How can a small protein grip a surface where oily and charged side chains lie side by side? This site on an NlpE-like protein sets leucine, valine, isoleucine and tyrosine among lysine, arginine, glutamate and asparagine, across strands and loops. A binder has to cover nonpolar surface while making up for the water it strips from polar groups.

Target sequence: MSKLKIGSLLLFLFLGLNHGFSQTYKFKTTGLSVSVKEGKGKFGDWSELKPVSILVNLDTNKNRIVIYSEVIQLFEIIESLPVEESTTDLVYPFVCKDNNGEDCTLSFITRKKQDNRKQLYVKYEDRVFAYNIVNFE

The binder is a nanobody (VHH), starting from this sequence: QVQLVESGGGLVQAGGSLRLSCAASGSISNIDIMGWYRQAPGKERELVAAIETDSDSTYYADSVKGRFTISRDNAKNTVYLQMNSLKPEDTAVYYCAAVRLRRRPNYWGQGTQVTVSS

Structure prediction before any mutation:
């Protein structure tokens, strides 16, 4: 793999596209679960998975992720971290600020041992939102 | 700030059409998304449609897909909601909203009433 735009090329492969570099990627959520940190310690148990059908738009040209939930969530991408790959997971992590100015990390994940199903984690210091997602359009 | 002024509401028979307008003024270069919400009496406010101001990517609630179209006039800083095939359940106050990075009051218009008679 060339060193040029390695994150962008791998994200392209994550999305299953065989074109040149795309700047806009769309996903649809199928479920949401939440974990909240207990005190200053560990994140607690995941909440019951709630069915949700929400559009997620990743725009790598605008450095922006939008989740079109009932209250629109807008994330500015500050930095694309190196891709993390293991035998079980392929992870594309983005350091973000949300539209309240709070720091968070958004991670697009392929679960290689679970039929390549895809997730989006939105992680704050004290809480994590885990969305199950599929490619959309 | 940002000021949002809606217009174009009114009374229309089922099957008819209306076009709502939302004119934005003030510090509008910071707006990332404009959208339309609606609230019927006794119900929670719901997102109807949204448009990203720099890519024109759009979103529609399932209840309005194929009937409503959101669009933007680049020259006038105005967002429109074309509402076709209107149904009585579309009756609501429609609000324009604007969303900005890093500072999160949604800016809201005053609302415009849409009433669809059977």
């Amino acid at each position: 793999m060339s060193k040029l735009k390695i994150g962008s090329l791998l994200l392209f492969l994550f999305l299953g596209l065989n074109h040149g570099f795309s700047q806009t990627y769309k996903f649809k959520t199928t479920g949401l679960s939440v974990s909240v940190k207990e005190g200053k310690g560990k994140f607690g148990d995941w909440s019951e998975l709630k069915p949700v059908s929400i559009l997620v738009n990743l725009d790598t040209n605008k450095n922006r992720i939008v989740i079109y939930s009932e209250v629109i969530q807008l994330f500015e991408i500050i930095e694309s971290l190196p891709v993390e790959e293991s035998t079980t997971d392929l992870v594309y992590p983005f350091v973000c600020k949300d539209n309240n100015g709070e720091d968070c990390t958004l991670s697009f994940i392929t679960r290689k041992k679970q039929d390549n199903r895809k997730q989006l984690y939105v992680k704050y210091e004290d809480r994590v939102f885990a969305y199950n997602i599929v490619n959309f359009e | 700030q940002v000021q949002l002024v809606e217009s174009g509401g009114g009374l229309v028979q089922a099957g008819g059409s209306l076009r709502l307008s939302c004119a934005a003024s003030g510090s509008i270069s910071n707006i990332d998304i404009m959208g339309w919400y609606r609230q019927a009496p006794g119900k929670e406010r719901e997102l109807v449609a949204a448009i990203e101001t720099d890519s024109d990517s759009t979103y529609y609630a399932d209840s309005v897909k194929g009937r409503f179209t959101i669009s933007r006039d680049n020259a006038k800083n105005t967002v429109y909601l074309q509402m076709n095939s209107l149904k009585p359940e579309d009756t609501a106050v429609y609000y324009c909203a604007a969303v900005r990075l890093r500072r999160r009051p949604n800016y809201w218009g005053q609302g415009t009433q849409v009433t669809v008679s059977s």

Numbering runs sequentially along each chain and follows no antibody scheme. All structures and binding changes here are computed predictions, not laboratory observations.

## Trial 1: position 102

Q: Arg102, in the binder's CDR3 loop, forms a salt bridge with target Glu76. Is it correct to say that lysine in place of Arg102 outperforms the starting design?

A: No, predicted binding is on par, and arginine stays. Lysine only grazes target Glu76 and Asn99. Elsewhere, binder Ser55 gains a hydrogen bond to target Lys62, and binder Glu52 stops resting against target Tyr68. The salt bridge may contribute little.

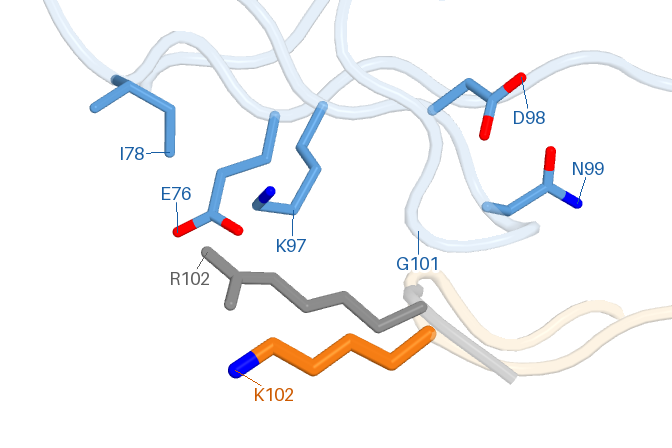
Lysine (orange) in place of Arg102 (gray), with target residues including Glu76, Lys97 and Asn99 in blue. Only one of the repeated predictions is pictured each time, with dashes for its possible hydrogen bonds; the description keeps to bonds found in a majority of the models.

## Trial 2: position 104

Q: Arg104 in CDR3 lies against target Asn100. With threonine in place of Arg104, does the binder attach better than before?

A: No, it is predicted to attach about as before, and the mutation is dropped. Threonine keeps the Asn100 contact and adds a hydrogen bond to it, while binder Glu52 loses its packing with target Tyr68. The new bond may merely replace one to water.

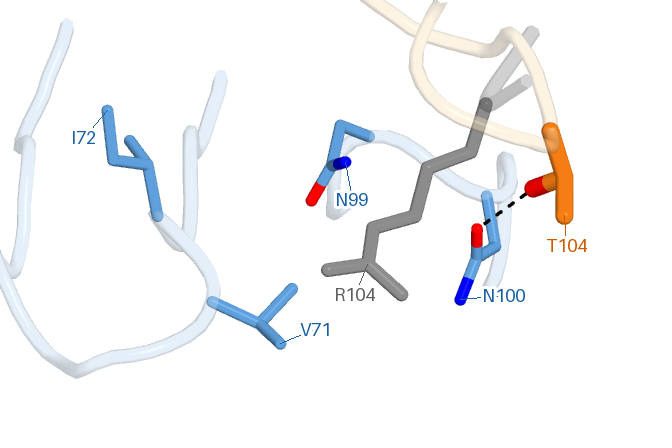
Threonine in place of Arg104, with target Val71, Ile72, Asn99 and Asn100.

## Trial 3: position 105

Q: Pro105 in CDR3 has no lasting contact with the target. Which bin fits serine in place of Pro105: stronger binder, weaker binder or no change?

A: No change is predicted, so proline remains. Serine just brushes target Asn99. In the binder's framework, Tyr37 gains contact with target Ser69 and Ile72, including a hydrogen bond to the Ser69 backbone, and binder Glu44 no longer sits near the like charge of target Glu70. However, binder Ile33 and Leu47 lose their hold on Ile72. These shifts plausibly cancel.

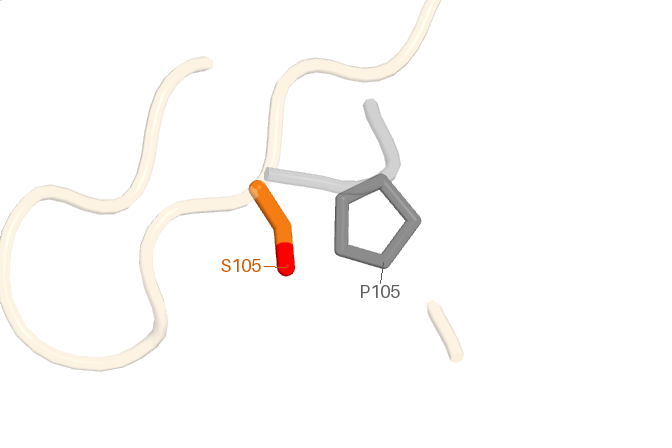
Serine in place of Pro105, with no target residue near enough to draw.

## Trial 4: position 100

Q: Arg100 in CDR3 makes only glancing contact with target Leu74 and Asn99. Before tyrosine in place of Arg100 goes on an order sheet, does it hurt binding?

A: No, it is essentially neutral in the prediction, and it is not kept. Tyrosine skims Asn99, and binder Ile33 gains contact with target Leu74. One large side chain with little to hold seems to have replaced another.

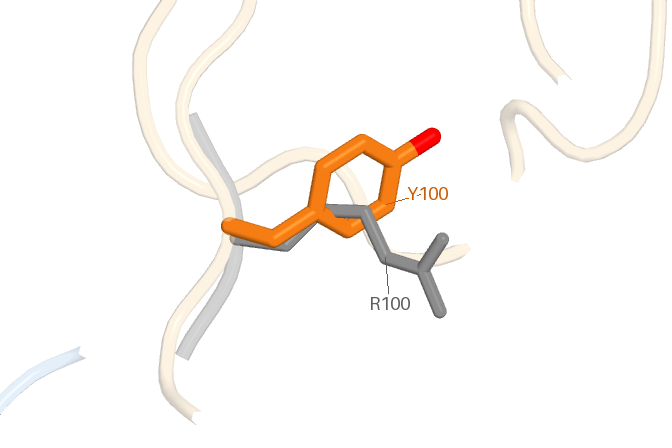
Tyrosine in place of Arg100, with no target residue within drawing range.

## Trial 5: position 100

Q: Binder Arg100 still only grazes target Leu74 and Asn99. Might valine in place of Arg100 be expected to bind more poorly?

A: No, it is expected to bind better, and this becomes the best design so far. Valine makes only faint contact with Leu74, so the contacts do not explain the gain. A compact, branched side chain may suit the loop's shape better than arginine or tyrosine does.

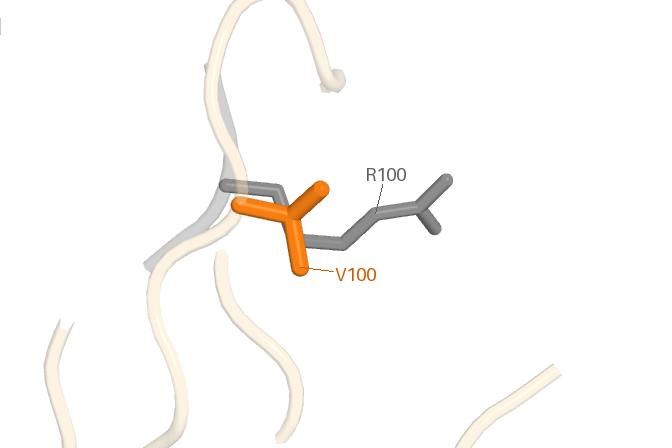
Valine in place of Arg100, with no target residue close enough to show.

## Trial 6: position 102

Q: In the design carrying Val100, binder Arg102 pairs with target Glu76 and rests against target Lys97. Which binds more strongly, the variant with lysine in place of Arg102 or the best design so far?

A: The best design so far is predicted to bind more strongly, and it stands. Lysine keeps the salt bridge but loses the Lys97 contact, while binder Tyr37 gains a hydrogen bond to the backbone of target Ile72. The cause is unclear, but the same mutation is neutral in trial 1, so its effect may depend on the surrounding sequence.

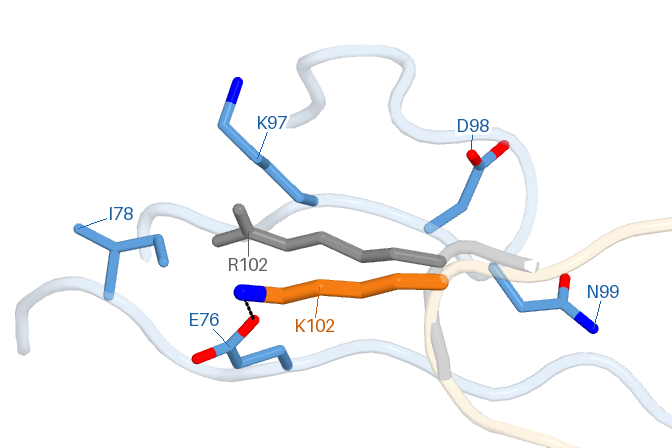
Lysine in place of Arg102, with target Glu76, Ile78, Lys97, Asp98 and Asn99.

## Trial 7: position 52

Q: Glu52 in CDR2 forms a salt bridge with target Arg64, hydrogen-bonds to target Asn57 and Tyr68, and lies against that tyrosine, close to the like charge of target Asp59. Is it correct to say that tyrosine in place of Glu52 outperforms the best design so far?

A: No, it is predicted to underperform by a wide margin and is discarded. The variant cannot be placed reliably on the target, so its contacts are unknown. A bulky ring probably fits poorly among these polar side chains.

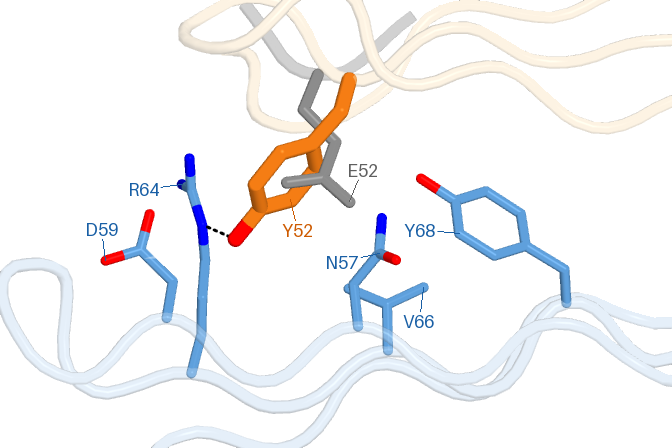
Tyrosine in place of Glu52, with target Asn57, Asp59, Arg64, Val66 and Tyr68.

## Trial 8: position 102

Q: Binder Arg102 still contacts target Glu76 and Lys97. With threonine in place of Arg102, does the binder attach better?

A: No, modelled binding is about as before, and arginine is retained. Threonine gives up both contacts and barely reaches target Asn99. Binder Tyr37 and Leu47 settle against target Glu70 and Tyr68, respectively, while binder Glu52 loses its packing with Tyr68 and binder Ser57 its hydrogen bond to target Lys26. Losing the Lys97 contact is tolerated here, so that alone is unlikely to explain trial 6.

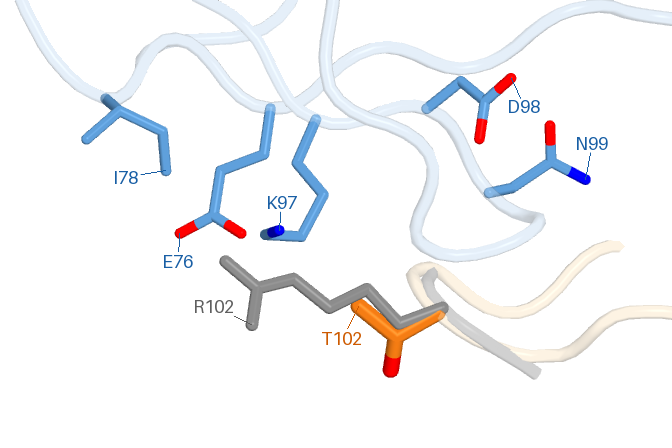
Threonine in place of Arg102, with target residues including Glu76, Lys97 and Asn99.

## Trial 9: position 32

Q: Asp32 in CDR1 forms a salt bridge with target Arg64 and leans on target Leu74. Where does arginine in place of Asp32 belong: stronger binder, weaker binder or no change?

A: It is a far stronger binder in the prediction, and becomes the best design so far. Arg32 keeps the Leu74 contact but puts a positive charge near Arg64, which would normally be unfavorable. Elsewhere, binder Arg45 gains a salt bridge with target Glu70, and binder Leu47 and Val99 pack against target Tyr68 and Ile72, respectively. Binder Glu52 loses its hydrogen bonds to target Asn57 and Tyr68, along with its packing on the latter. The benefit may come from this wider resettling of the interface.

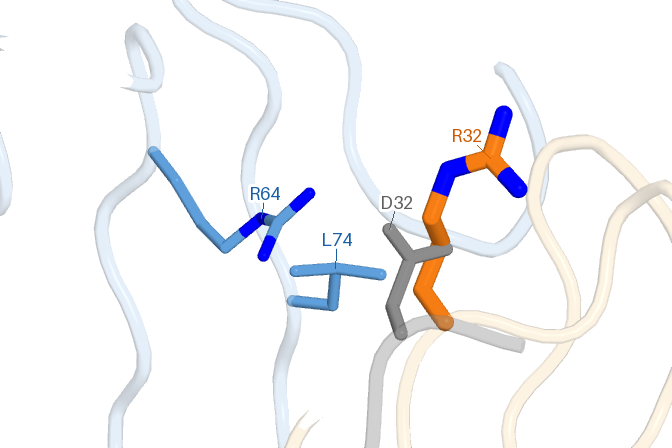
Arginine in place of Asp32, with target Arg64 and Leu74.

## Trial 10: position 52

Q: Binder Glu52 is now left with its salt bridge to target Arg64, and it remains near target Asp59. Before ordering glutamine in place of Glu52, should we expect binding to suffer?

A: No, the mutation is predicted to help, and it is carried forward. Gln52 hydrogen-bonds to target Asn57, Arg64 and Tyr68, and binder Val100 and Arg102 gain backbone hydrogen bonds with target Asn99. Unlike tyrosine, glutamine is about the size of glutamate. Its neutral amide both donates and accepts hydrogen bonds, which probably suits these partners while removing the repulsion from Asp59.

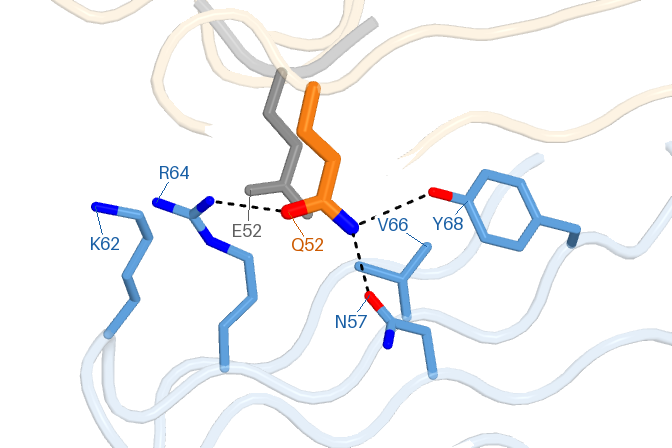
Glutamine in place of Glu52, with target residues including Asn57, Arg64 and Tyr68.

## Trial 11: position 103

Q: Arg103 in CDR3 holds target Asn99 through backbone hydrogen bonding. Might glycine in place of Arg103 be expected to bind more poorly?

A: No, computed binding is similar, and the design stays as it is. Glycine preserves the backbone-to-backbone bond, suggesting that the side chain is dispensable. Binder Val100 and Arg102 lose their bonds to Asn99, and binder Arg104 leaves target Asn100. Perhaps in compensation, binder Ile33, Tyr37 and Val99 gain contact with target Leu74, Glu70 and Asn99, respectively.

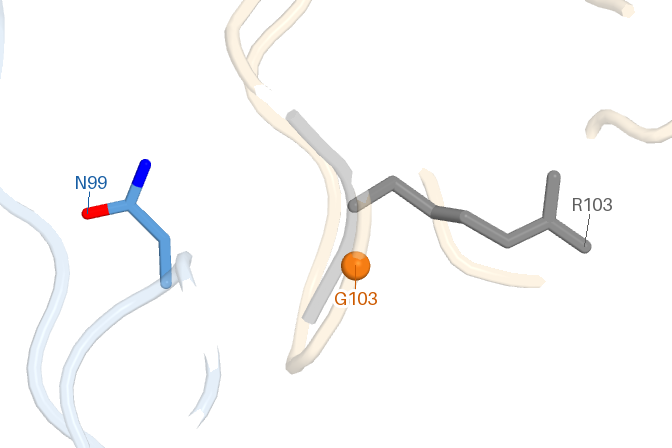
Glycine in place of Arg103, with target Asn99.

## Trial 12: position 57

Q: The binder's Ser57, in CDR2, hydrogen-bonds to the target's Asn57. Rank arginine in place of Ser57 against the best design so far: which binds more strongly?

A: The best design so far is predicted to bind much more strongly, so serine stays. Arginine loses the Asn57 bond and instead reaches target Thr24, lying against it and hydrogen-bonding to it. It may be too long for serine's role, and its charge may sit badly near target Lys26.

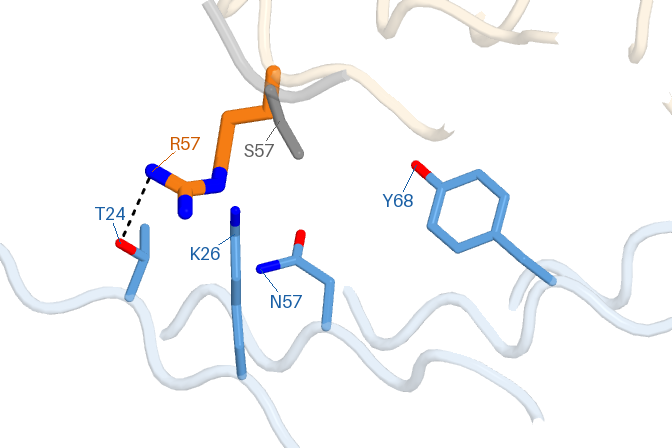
Arginine in place of Ser57, with target Thr24, Lys26, Asn57 and Tyr68.

## Trial 13: position 102

Q: Binder Arg102 now combines its contacts to target Glu76 and Lys97 with a backbone hydrogen bond to target Asn99. Is it correct to say that tyrosine in place of Arg102 outperforms the best design so far?

A: No, predicted performance is on par, and the mutation is set aside. Tyrosine hydrogen-bonds to Glu76, keeps the backbone bond, and lies against target Asn99 and Gly101. As with threonine, a positive charge appears unnecessary here.

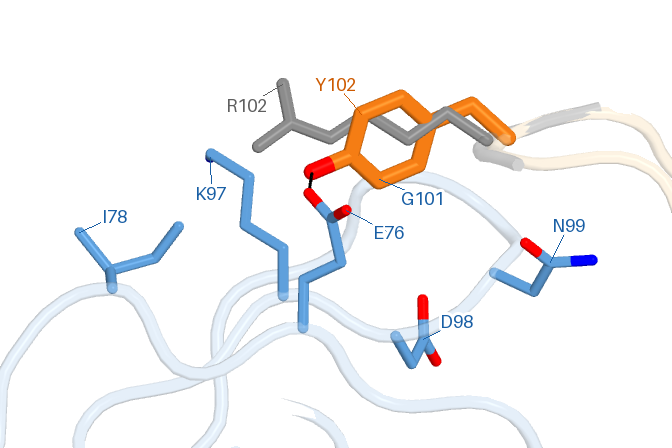
Tyrosine in place of Arg102, with target residues including Glu76, Asn99 and Gly101.

## Trial 14: position 54

Q: Asp54 in CDR2 forms a salt bridge with target Arg64 and meets target Lys62 through packing and a backbone hydrogen bond. With threonine in place of Asp54, does the binder attach better?

A: No, it is predicted to attach far less well, and aspartate remains. Threonine still rests on Lys62 but loses the backbone bond, and it offers Arg64 only a hydrogen bond. Binder Ser57 also lets go of target Asn57, although binder Tyr37 gains contact with target Glu70. A negative charge likely matters beside the target's lysine and arginine.

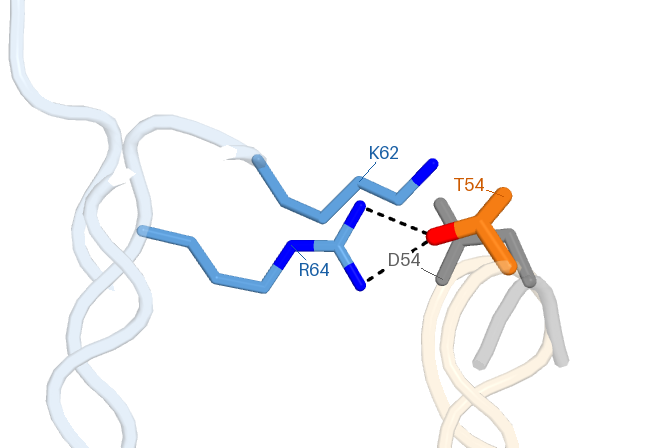
Threonine in place of Asp54, with target Lys62 and Arg64.

## Trial 15: position 50

Q: Ala50 in CDR2 sits against target Tyr68. How would you sort tyrosine in place of Ala50: stronger binder, weaker binder or no change?

A: It is modelled as a much weaker binder and is not kept. The nanobody adopts a different pose, with Tyr50 against target Val36 and Glu38 and hydrogen-bonded to the latter. The original arrangement probably has room for a methyl group but not a ring.

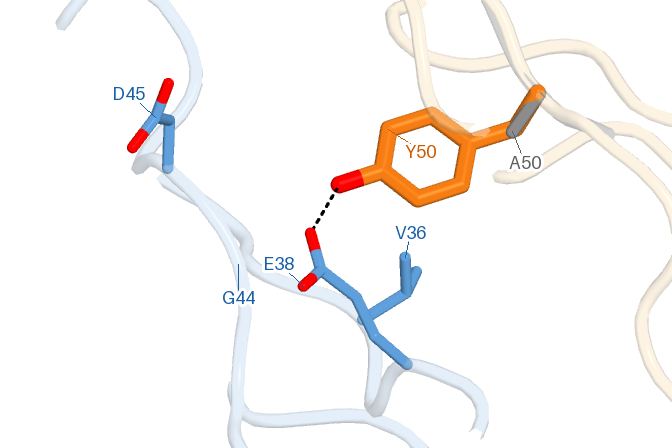
Tyrosine in place of Ala50, with the previous binder laid onto the new pose and target Val36, Glu38, Gly44 and Asp45 drawn.

## The resulting design

The best design overall has arginine in place of Asp32, glutamine in place of Glu52 and valine in place of Arg100. It is predicted to bind far better than the starting design, and its interface is modelled with confidence.

Final sequence: QVQLVESGGGLVQAGGSLRLSCAASGSISNIRIMGWYRQAPGKERELVAAIQTDSDSTYYADSVKGRFTISRDNAKNTVYLQMNSLKPEDTAVYYCAAVVLRRRPNYWGQGTQVTVSS

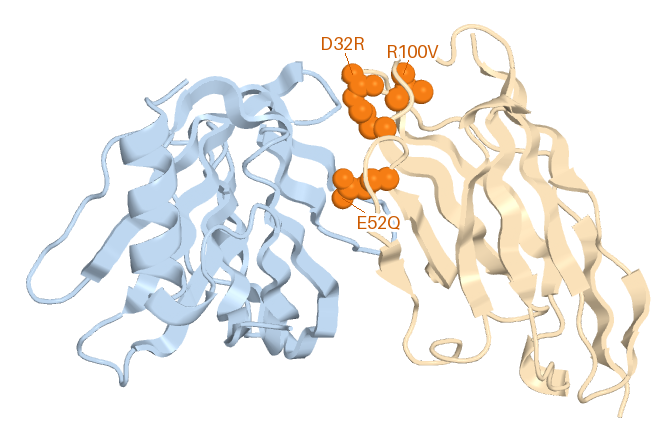
The whole final complex, with the target pale blue, the binder pale orange, and the changed side chains Arg32, Gln52 and Val100 as orange spheres.

## What this target wants

The predictions favor a nonpolar layer, made of binder Ile33, Leu47, Ala50, Tyr59 and Val99, over target Leu55, Val66, Tyr68, Ile72 and Leu74. Beside it, they favor closely matched polar groups in CDR2: a neutral amide at position 52 for target Asn57, Arg64 and Tyr68, an acid at 54 for target Lys62 and Arg64, and a small hydroxyl side chain at 57 for target Asn57.

Arginine is favored over aspartate at binder position 32 despite the nearby positive charge, in a pose where framework Tyr37 and Arg45 engage target Glu70. CDR3 holds target Asn99 through backbone bonds and does best with compact valine at position 100. Most mutations tried at binder positions 102 to 105 make little predicted difference, though lysine at 102 can cost binding.

The predictions argue most strongly against bulky rings at binder positions 50 and 52, a long positive side chain at 57, and giving up the acid at 54.